Fitting a nanobody to a charged, helical site

A surface that mixes charged and greasy side chains poses an awkward problem: a binder has to cover the hydrophobic parts without burying charges that then lack a partner. This site on the beta subunit of phenylalanine-tRNA ligase from Gammaproteobacteria is such a surface, with aspartates and arginines set among alanines, valines and leucines. All structures and outcomes here are predictions from a structural model, plausible but untested by experiment.

The target sequence: MHPRLAKALDIDVDVIAFELQLTALVKRALPRAGELSRFPSVRRDLAFLVPEEVSWAALSSSVRTTVGPLLREVQLFDRYVGQGVEPGFKSLAMGLILQDNSRTLTDRDVDAVVADVVAVIEREHRARIRS

The starting nanobody: QVQLQESGGGLVQPGGSLRLSCAASGRTSSNYGMGWFRQAPGKGREFVASILRYSGITDYTDSVKGRFTISRDNAKNTMYLQMNNLKPEDTATYYCARRLYAGAGYGEEYFDHWGQGTQVTVSS

Folding the sequences together gives this model.
């Protein structure tokens, strides 16, 4: 067995395999249009006083489970602990991004979602809405 | 997994009242949003009333506002539709349904479990 030949074959195989993977990536990188919504999204901002031990992960999970497919995103955009907040609590502000791919959401649609989100957060996490 | 059973339908004169019940059973039957639909002979199934899962906000189709009241008893896993001042156009098979997610969509696609229906007949 010639070691030089085995080495050359290994190098050639590695180079060929890399080129094939790169070629596959280039073909797969051709844009596939993702599903674009023809309808606008709607944002609602909510603020809560929550116990300090309540994680954002727990809050966002409750929101996602409650809203389901209408929820494009839930974002934490402000957190405050300190003067002006009750001891043992923190202030959290979240944005709900809502969108339906089949129609424009009305204010009534959005208000119903918001009402259930507020209710679930207050009940499950001992929170209080800030207005 | 969830089973819904309607009851309380029947024959009633115009101006009368009925109360429909929808008993829910199954592993996760409590504290869901619920609704009532109806289907008259030869027509599509139409939305009547709903109650949201967490907030308990109710909504009604225009033709029943002020006459029908949806309510629920979570301890008994039962939803009700109180129907007052019944009219012949209220004659239909009434279905209860479970609402899966928050929001105000009234199409059948927003409901994932359905009862078998109970007949309401309003006859002069």
């Amino acid at each position: 067995m010639h070691p030089r030949l085995a080495k050359a074959l290994d190098i050639d195989v590695d180079v060929i395999a890399f080129e094939l993977q790169l070629t596959a990536l280039v073909k797969r990188a051709l844009p596939r249009a993702g599903e674009l919504s023809r309808f606008p999204s709607v944002r609602r901002d909510l603020a809560f006083l929550v116990p300090e031990e309540v994680s954002w992960a727990a809050l966002s999970s409750s929101v996602r489970t409650t809203v389901g497919p209408l929820l494009r995103e839930v974002q934490l955009f402000d957190r405050y602990v300190g003067q002006g907040v009750e001891p043992g609590f923190k202030s959290l502000a979240m944005g709900l991004i809502l969108q339906d791919n089949s129609r424009t959401l009305t204010d009534r649609d959005v208000d119903a979602v918001v009402a259930d989100v507020v209710a679930v957060i207050e009940r499950e996490h001992r929170a209080r809405i800030r207005s | 997994q969830v089973q819904l059973q309607e009851s309380g339908g029947g024959l009633v004169q115009p101006g009368g009242s009925l109360r429909l019940s929808c008993a829910a059973s199954g592993r996760t039957s409590s504290n869901y949003g619920m609704g009532w639909f109806r289907q008259a002979p030869g027509k599509g199934r139409e939305f009547v009333a709903s109650i949201l899962r967490y907030s308990g906000i109710t909504d009604y189709t225009d033709s029943v506002k002020g006459r029908f009241t949806i309510s629920r008893d979570n301890a008994k896993n039962t939803m009700y539709l109180q129907m007052n001042n019944l009219k012949p156009e209220d004659t239909a098979t009434y279905y209860c349904a479970r609402r899966l997610y928050a929001g105000a969509g009234y199409g059948e696609e927003y409901f994932d479990h359905w009862g078998q229906g109970t007949q309401v007949t309003v006859s002069s």

Residues are numbered sequentially along each chain, without an antibody scheme. In the nanobody's CDR2 loop, Leu52, Tyr54 and Ser55 gather around the target's Asp116, while Asp59 forms a salt bridge with target Arg108. CDR3 touches the same helix and reaches the target's Thr66 to Pro69 stretch. Each trial makes one or more swaps in the reference, meaning the best design so far.

What does Y101H do in CDR3? The modelled interaction gets weaker, and the starting design remains the reference. Tyr101 lies against the target's Val67, Gly68 and Pro69, whereas the histidine variant cannot be placed reliably. A smaller, more polar ring may cover this largely nonpolar turn less well.

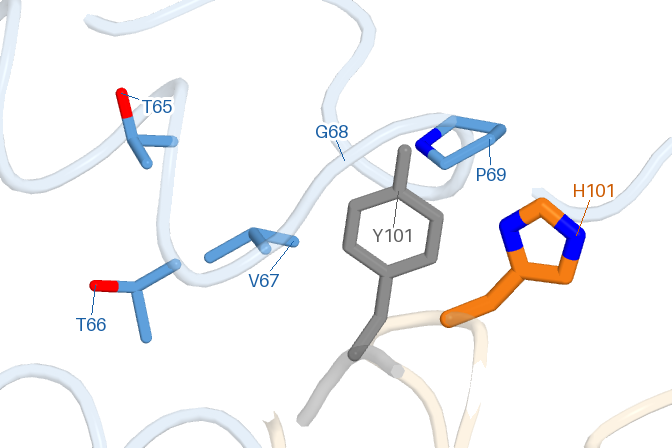
Y101H laid onto the earlier pose, with the old side chain gray, the new one orange and target residues Thr65 to Pro69 blue. Dashes in these pictures mark polar contacts in a single prediction; a bond that most other predictions lack is treated as absent in the text.

How does A102P fare, one position along? It makes the modelled interaction much stronger and becomes the reference. Ala102 touched target Thr66 and Asp116 and shared a backbone hydrogen bond with Thr66. Proline gives up that bond and rests on the target's Ala112, Val113 and Asp116. The backbones of binder residues 104 and 105 gain hydrogen bonds to target Asp109, although binder Tyr110 loses its bond to target Asp100. Proline's ring restricts the backbone, which may hold CDR3 in a shape that suits the helix.

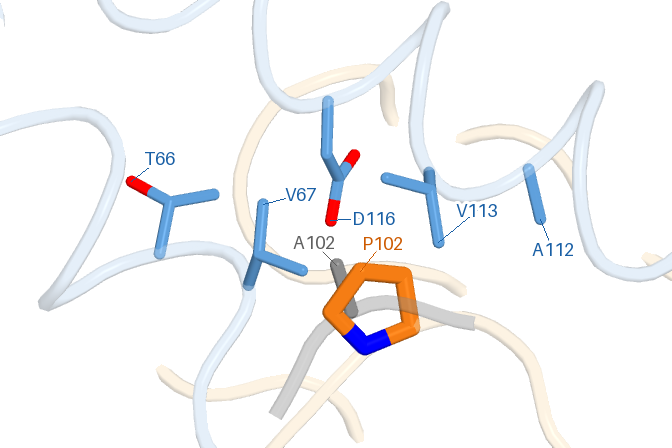
A102P beside target Thr66, Ala112, Val113 and Asp116.

What about S55Y in CDR2? The modelled interaction becomes much weaker. Ser55 sits against target Ala115 and hydrogen-bonds to Asp116 through both backbone and side chain. Tyrosine yields no dependable pose, probably because its ring is bulky and carries the hydroxyl too far out to replace serine's.

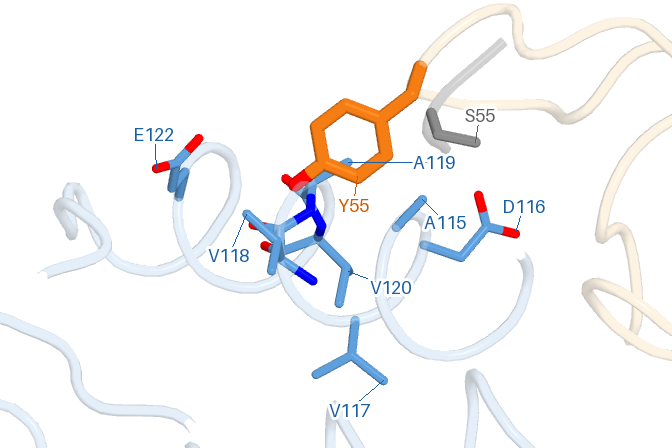
S55Y laid onto the earlier pose, near target Ala115, Asp116 and Ala119.

Does adding a methyl group to CDR3 with G105A matter? Yes, the modelled interaction gets stronger, and the swap is kept. Both residues make the same backbone hydrogen bond to target Asp109, so the contacts do not explain the gain. Alanine may simply make the loop less floppy.

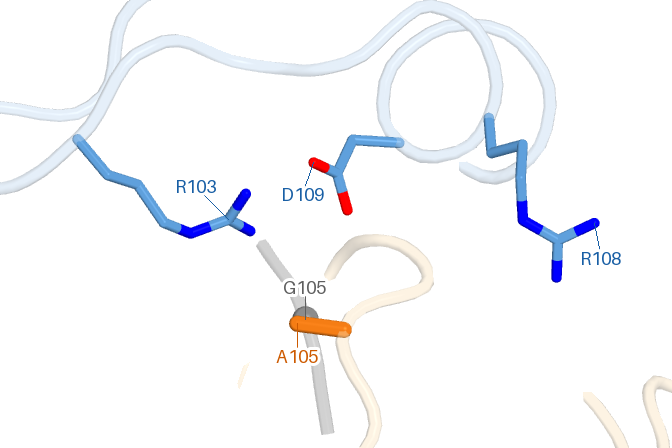
G105A with target Arg103, Arg108 and Asp109.

What happens when L52R, Y101W and A105S arrive together? The result is a much weaker modelled interaction. In the reference, Leu52 touches target Ala112 and Asp116, Tyr101 touches target Pro69, and Ala105 bonds to target Asp109. The variant has no trustworthy placement, and this trial cannot assign the loss to any one swap.

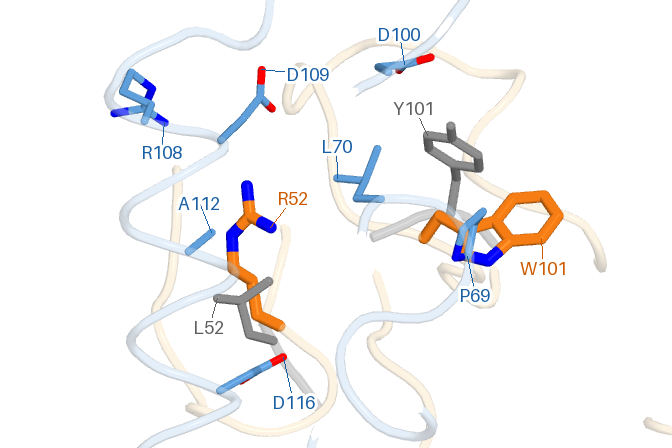
Y101W and L52R laid onto the earlier pose, near target Pro69, Leu70, Ala112 and Asp116.

How does CDR1 respond to Y32W? The modelled interaction weakens sharply. Tyr32 only grazes the target's Thr65 to Pro69 stretch and Asp116, yet tryptophan leaves the pose uncertain. Such light contacts explain little, though tyrosine might help support the neighbouring binder loops.

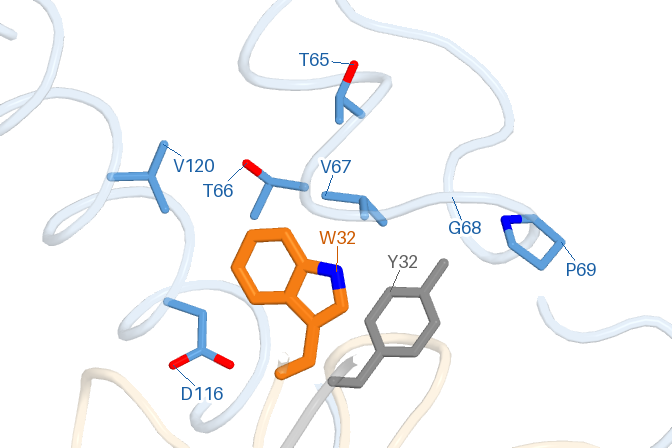
Y32W beside target Thr65 to Pro69 and Asp116.

What comes of placing a positive charge in CDR3 with A104R? The modelled interaction gets much weaker. Ala104 nestles against target Arg108 while its backbone bonds to target Asp109. No clear pose emerges for the variant, but a long, positive side chain so near Arg108 could bring both crowding and repulsion.

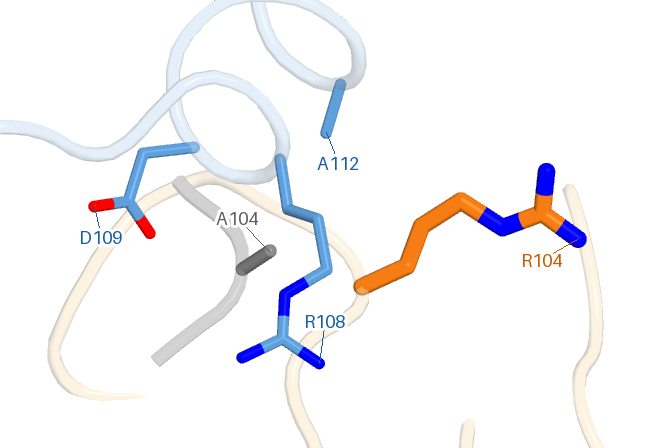
A104R with target Arg108, Asp109 and Ala112.

What if P102Y puts an aromatic ring in CDR3? This leaves the modelled interaction much weaker. In the current reference, Pro102 lies against the target loop at Pro69 and Leu70, while the tyrosine variant has no settled position. Losing proline's constraint, adding bulk, or both could be responsible.

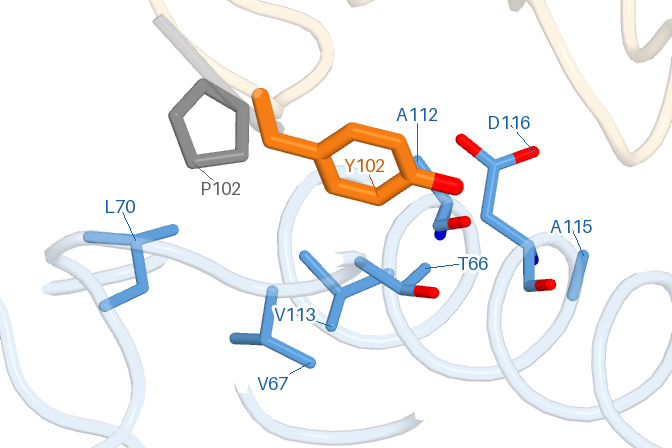
P102Y laid onto the earlier pose, among target Thr66, Leu70, Val113 and Asp116.

And G103L, next door? The modelled interaction is much weaker here too. Gly103 just skims the target's Asp109, Ala112 and Val113. Leucine makes contact with target Leu70 and Asp109, but the binder's Pro102 leaves target Pro69 and Ala105 loses its bond to Asp109. A large side chain here seems to push its neighbours out of place.

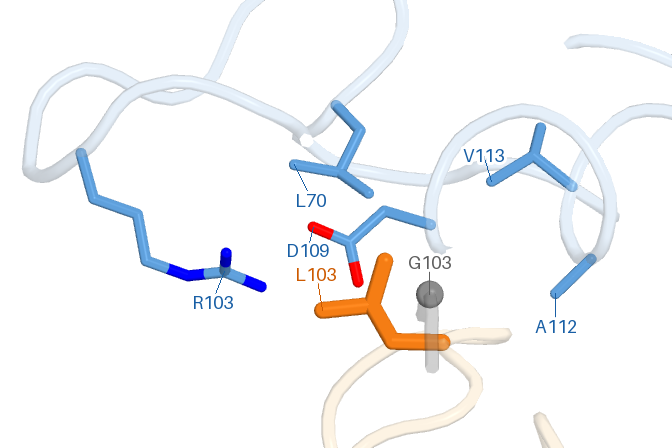
G103L with target Leu70, Asp109, Ala112 and Val113.

What follows from changing all three loops with Y32D, I57M and G103M? Together they greatly weaken the modelled interaction. Asp32 finds no lasting contact, while Met57 reaches target Ala112 and Met103 reaches target Leu70, from positions that hardly touched before. The binder's Tyr54 and Tyr101 gain contacts too, but Pro102 loses target Pro69 and Leu70, and Tyr110 loses a hydrogen bond to target Arg103. Methionine may displace the proline, as leucine appeared to, though the three effects cannot be separated.

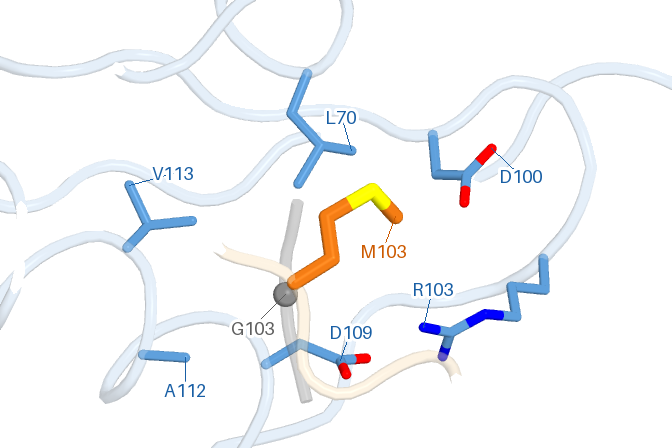
G103M with target Leu70, Asp100, Arg103 and Asp109.

What does Y32N do by itself in CDR1? It gives a much weaker modelled interaction. The variant cannot be positioned with confidence, although tyrosine's own contacts are faint. Since both a larger ring and a smaller polar group fare poorly, tyrosine's particular shape may matter to the nanobody's structure.

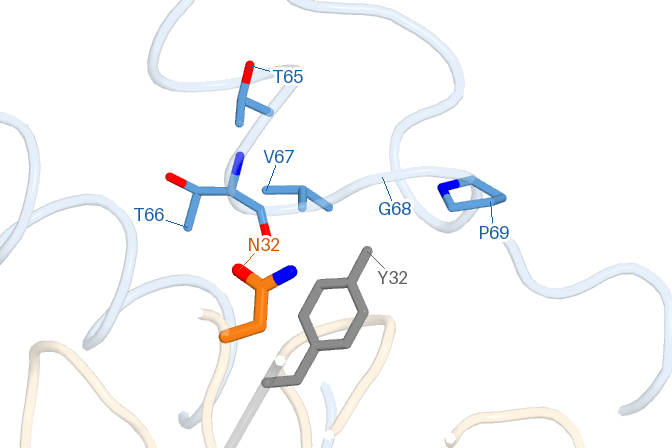
Y32N beside target Thr65 to Pro69.

How does a ring at another CDR3 position, A105Y, compare? The modelled interaction gets weaker. Tyrosine reaches the target's Leu70 and Arg103 and hydrogen-bonds to its Asp100. However, alanine's backbone bond to target Asp109 disappears, and binder Pro102 slips off target Pro69. The new contacts apparently do not repay the disturbance to the loop.

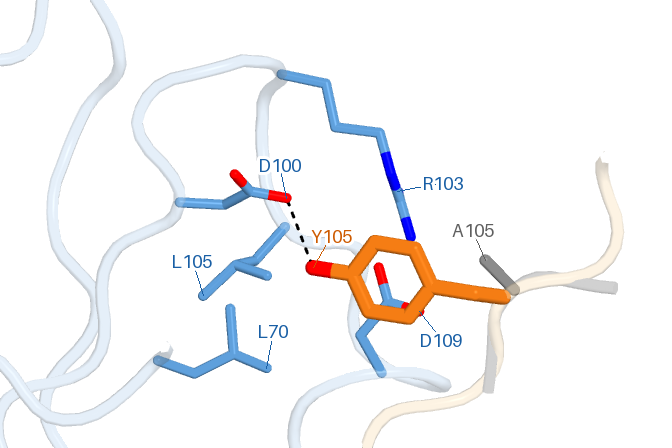
A105Y with target Leu70, Asp100, Arg103 and Asp109.

What happens when P102A restores the original residue? The modelled interaction becomes much weaker. Alanine returns to target Thr66 and Asp116, recovering its old backbone bond, and the binder's Tyr54 and Tyr101 pick up contacts. Yet Ala104 and Ala105 both lose their bonds to target Asp109, and Tyr110 lets go of target Arg103. This reversal supports the idea that proline organises the residues that follow it.

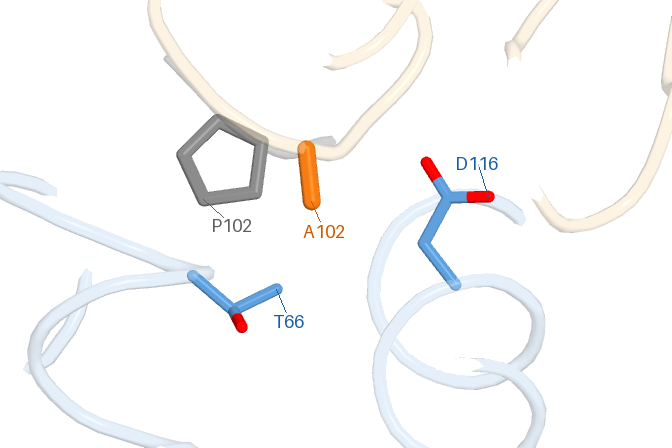
P102A near target Thr66 and Asp116, with the old binder laid onto the new pose.

What do L100I, Y101W and Y106N do together in CDR3? They strengthen the modelled interaction, and all three enter the reference. Where Tyr101 touched target Pro69, Trp101 spreads across the target's Leu70, Arg103, Leu105 and Asp109. Its broad ring suits leucines and the carbon stems of charged side chains. Binder positions 100 and 106 make no persistent contact before or after, so tryptophan is the visible change, but no trial isolates its contribution.

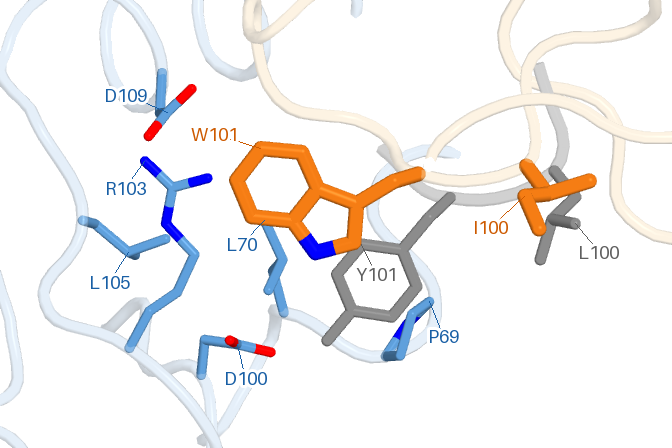
Y101W and L100I with target Pro69, Leu70, Arg103 and Leu105.

How about L52Y and R53G in CDR2, combined with P102A? The modelled interaction gets much weaker. In the reference, Leu52 rests on target Ala112, Arg53 brushes target Asp116, and Pro102 covers target Pro69 and Leu70. The variant has no reliable pose. Removing proline was already costly alone, so the part played by the CDR2 swaps is unclear.

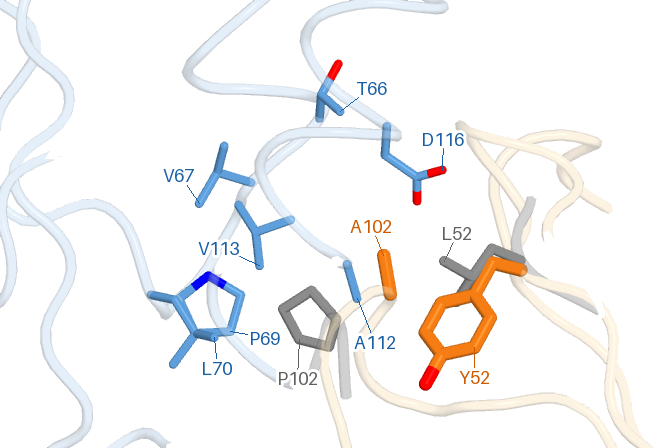
P102A and L52Y laid onto the earlier pose, near target Pro69, Leu70, Ala112 and Asp116.

Where do the polar swaps Y54H, A104D and A105H lead? They lead to a weaker modelled interaction. His54 keeps tyrosine's contacts with target Asp116 and Val120 and bonds to Arg123, but no longer touches Thr66. His105 bonds to target Asp109 in place of alanine's backbone bond. Asp104 forms a salt bridge with target Arg108, while the binder's Asp59 loses its own. Asp104 also gives up the backbone bond to Asp109 and sits close to that negative charge. Despite some contacts gained elsewhere, trading salt bridges while adding repulsion may be a poor bargain.

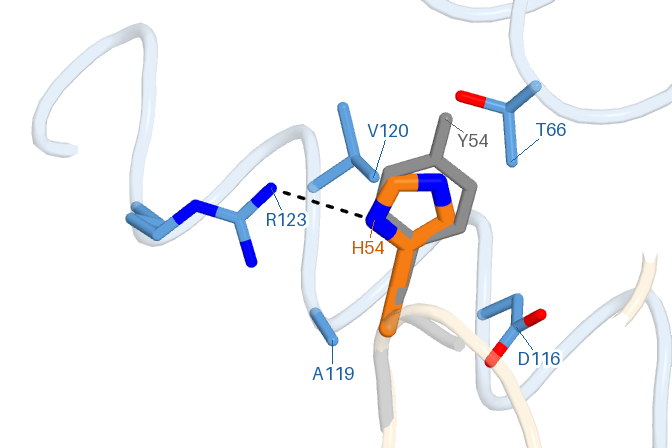
Y54H with target Thr66, Asp116, Val120 and Arg123.

What is the effect of the aromatic swaps Y54W, S55Y and Y110F? The modelled interaction weakens greatly. No convincing pose remains to replace the grip of Tyr54 and Ser55 on target Asp116. Phenylalanine also lacks the hydroxyl that lets Tyr110 bond to target Arg103. S55Y was damaging alone and could be enough to account for this.

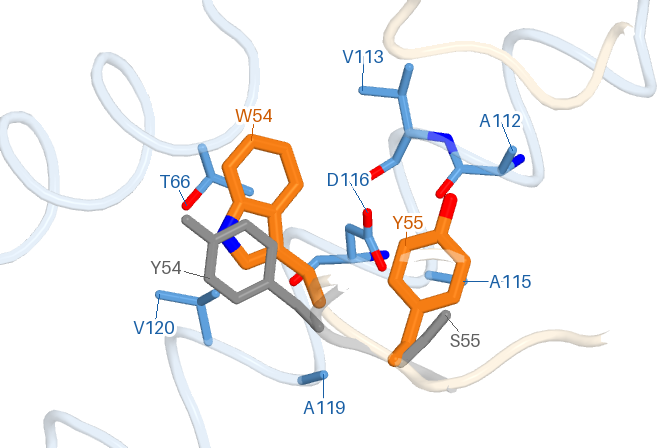
Y54W and S55Y laid onto the earlier pose, near target Thr66, Ala115, Asp116 and Val120.

What does L52R do on its own in CDR2? The modelled interaction gets stronger, making this the reference. Arginine preserves leucine's contact with target Ala112 and adds a salt bridge to Asp116, although binder Tyr54 loses its backbone bond to that aspartate. A greasy stem with a positive tip appears well matched to this spot. L52R and Y101W both featured in an earlier losing trio, so a poor combination need not rule out its members.

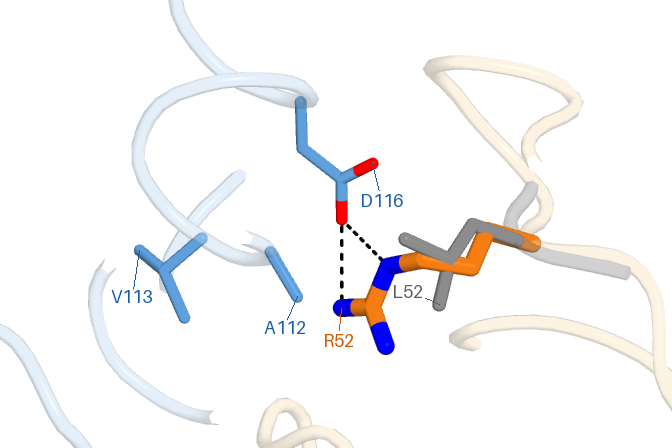
L52R with target Ala112, Val113 and Asp116.

That design is the best overall. It carries L52R, L100I, Y101W, A102P, G105A and Y106N, with a confidently predicted interface and a much stronger modelled interaction than the start.

The final sequence: QVQLQESGGGLVQPGGSLRLSCAASGRTSSNYGMGWFRQAPGKGREFVASIRRYSGITDYTDSVKGRFTISRDNAKNTMYLQMNNLKPEDTATYYCARRIWPGAANGEEYFDHWGQGTQVTVSS

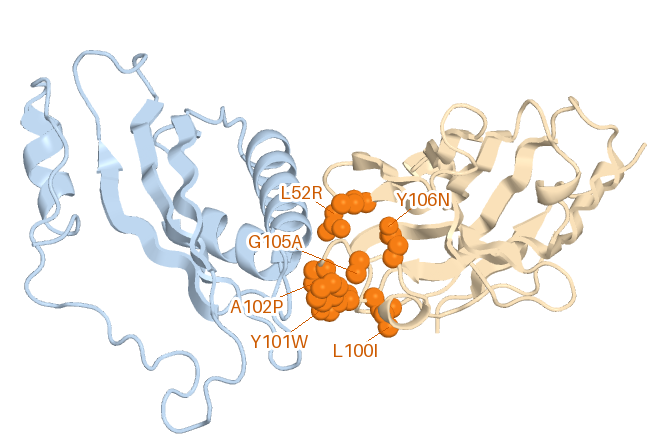
The final complex, with the target pale blue, the binder pale orange and side chains that differ from the start as orange spheres.

Against this target, the predictions favor giving the charges on the helix suitable partners. Target Asp116 takes a salt bridge from binder Arg52 and hydrogen bonds from the small Ser55, with Tyr54 alongside covering target Thr66 and Val120. Target Arg108 pairs with binder Asp59, and target Asp109 meets the backbone of alanines at binder positions 104 and 105.

Facing the target's loops, they favor a rigid Pro102 against Pro69 and Leu70. In the best design, a broad Trp101 covers target Leu70 and Leu105 and bonds to target Asp100, while Tyr110 bonds to target Arg103. The predictions also favor keeping the binder's Tyr32 and Gly103, however little they touch, and avoiding bulk at binder positions 55 and 103 to 105 or charge at 104. Extra contacts tend not to pay when they cost CDR3 its backbone bonds to Asp109.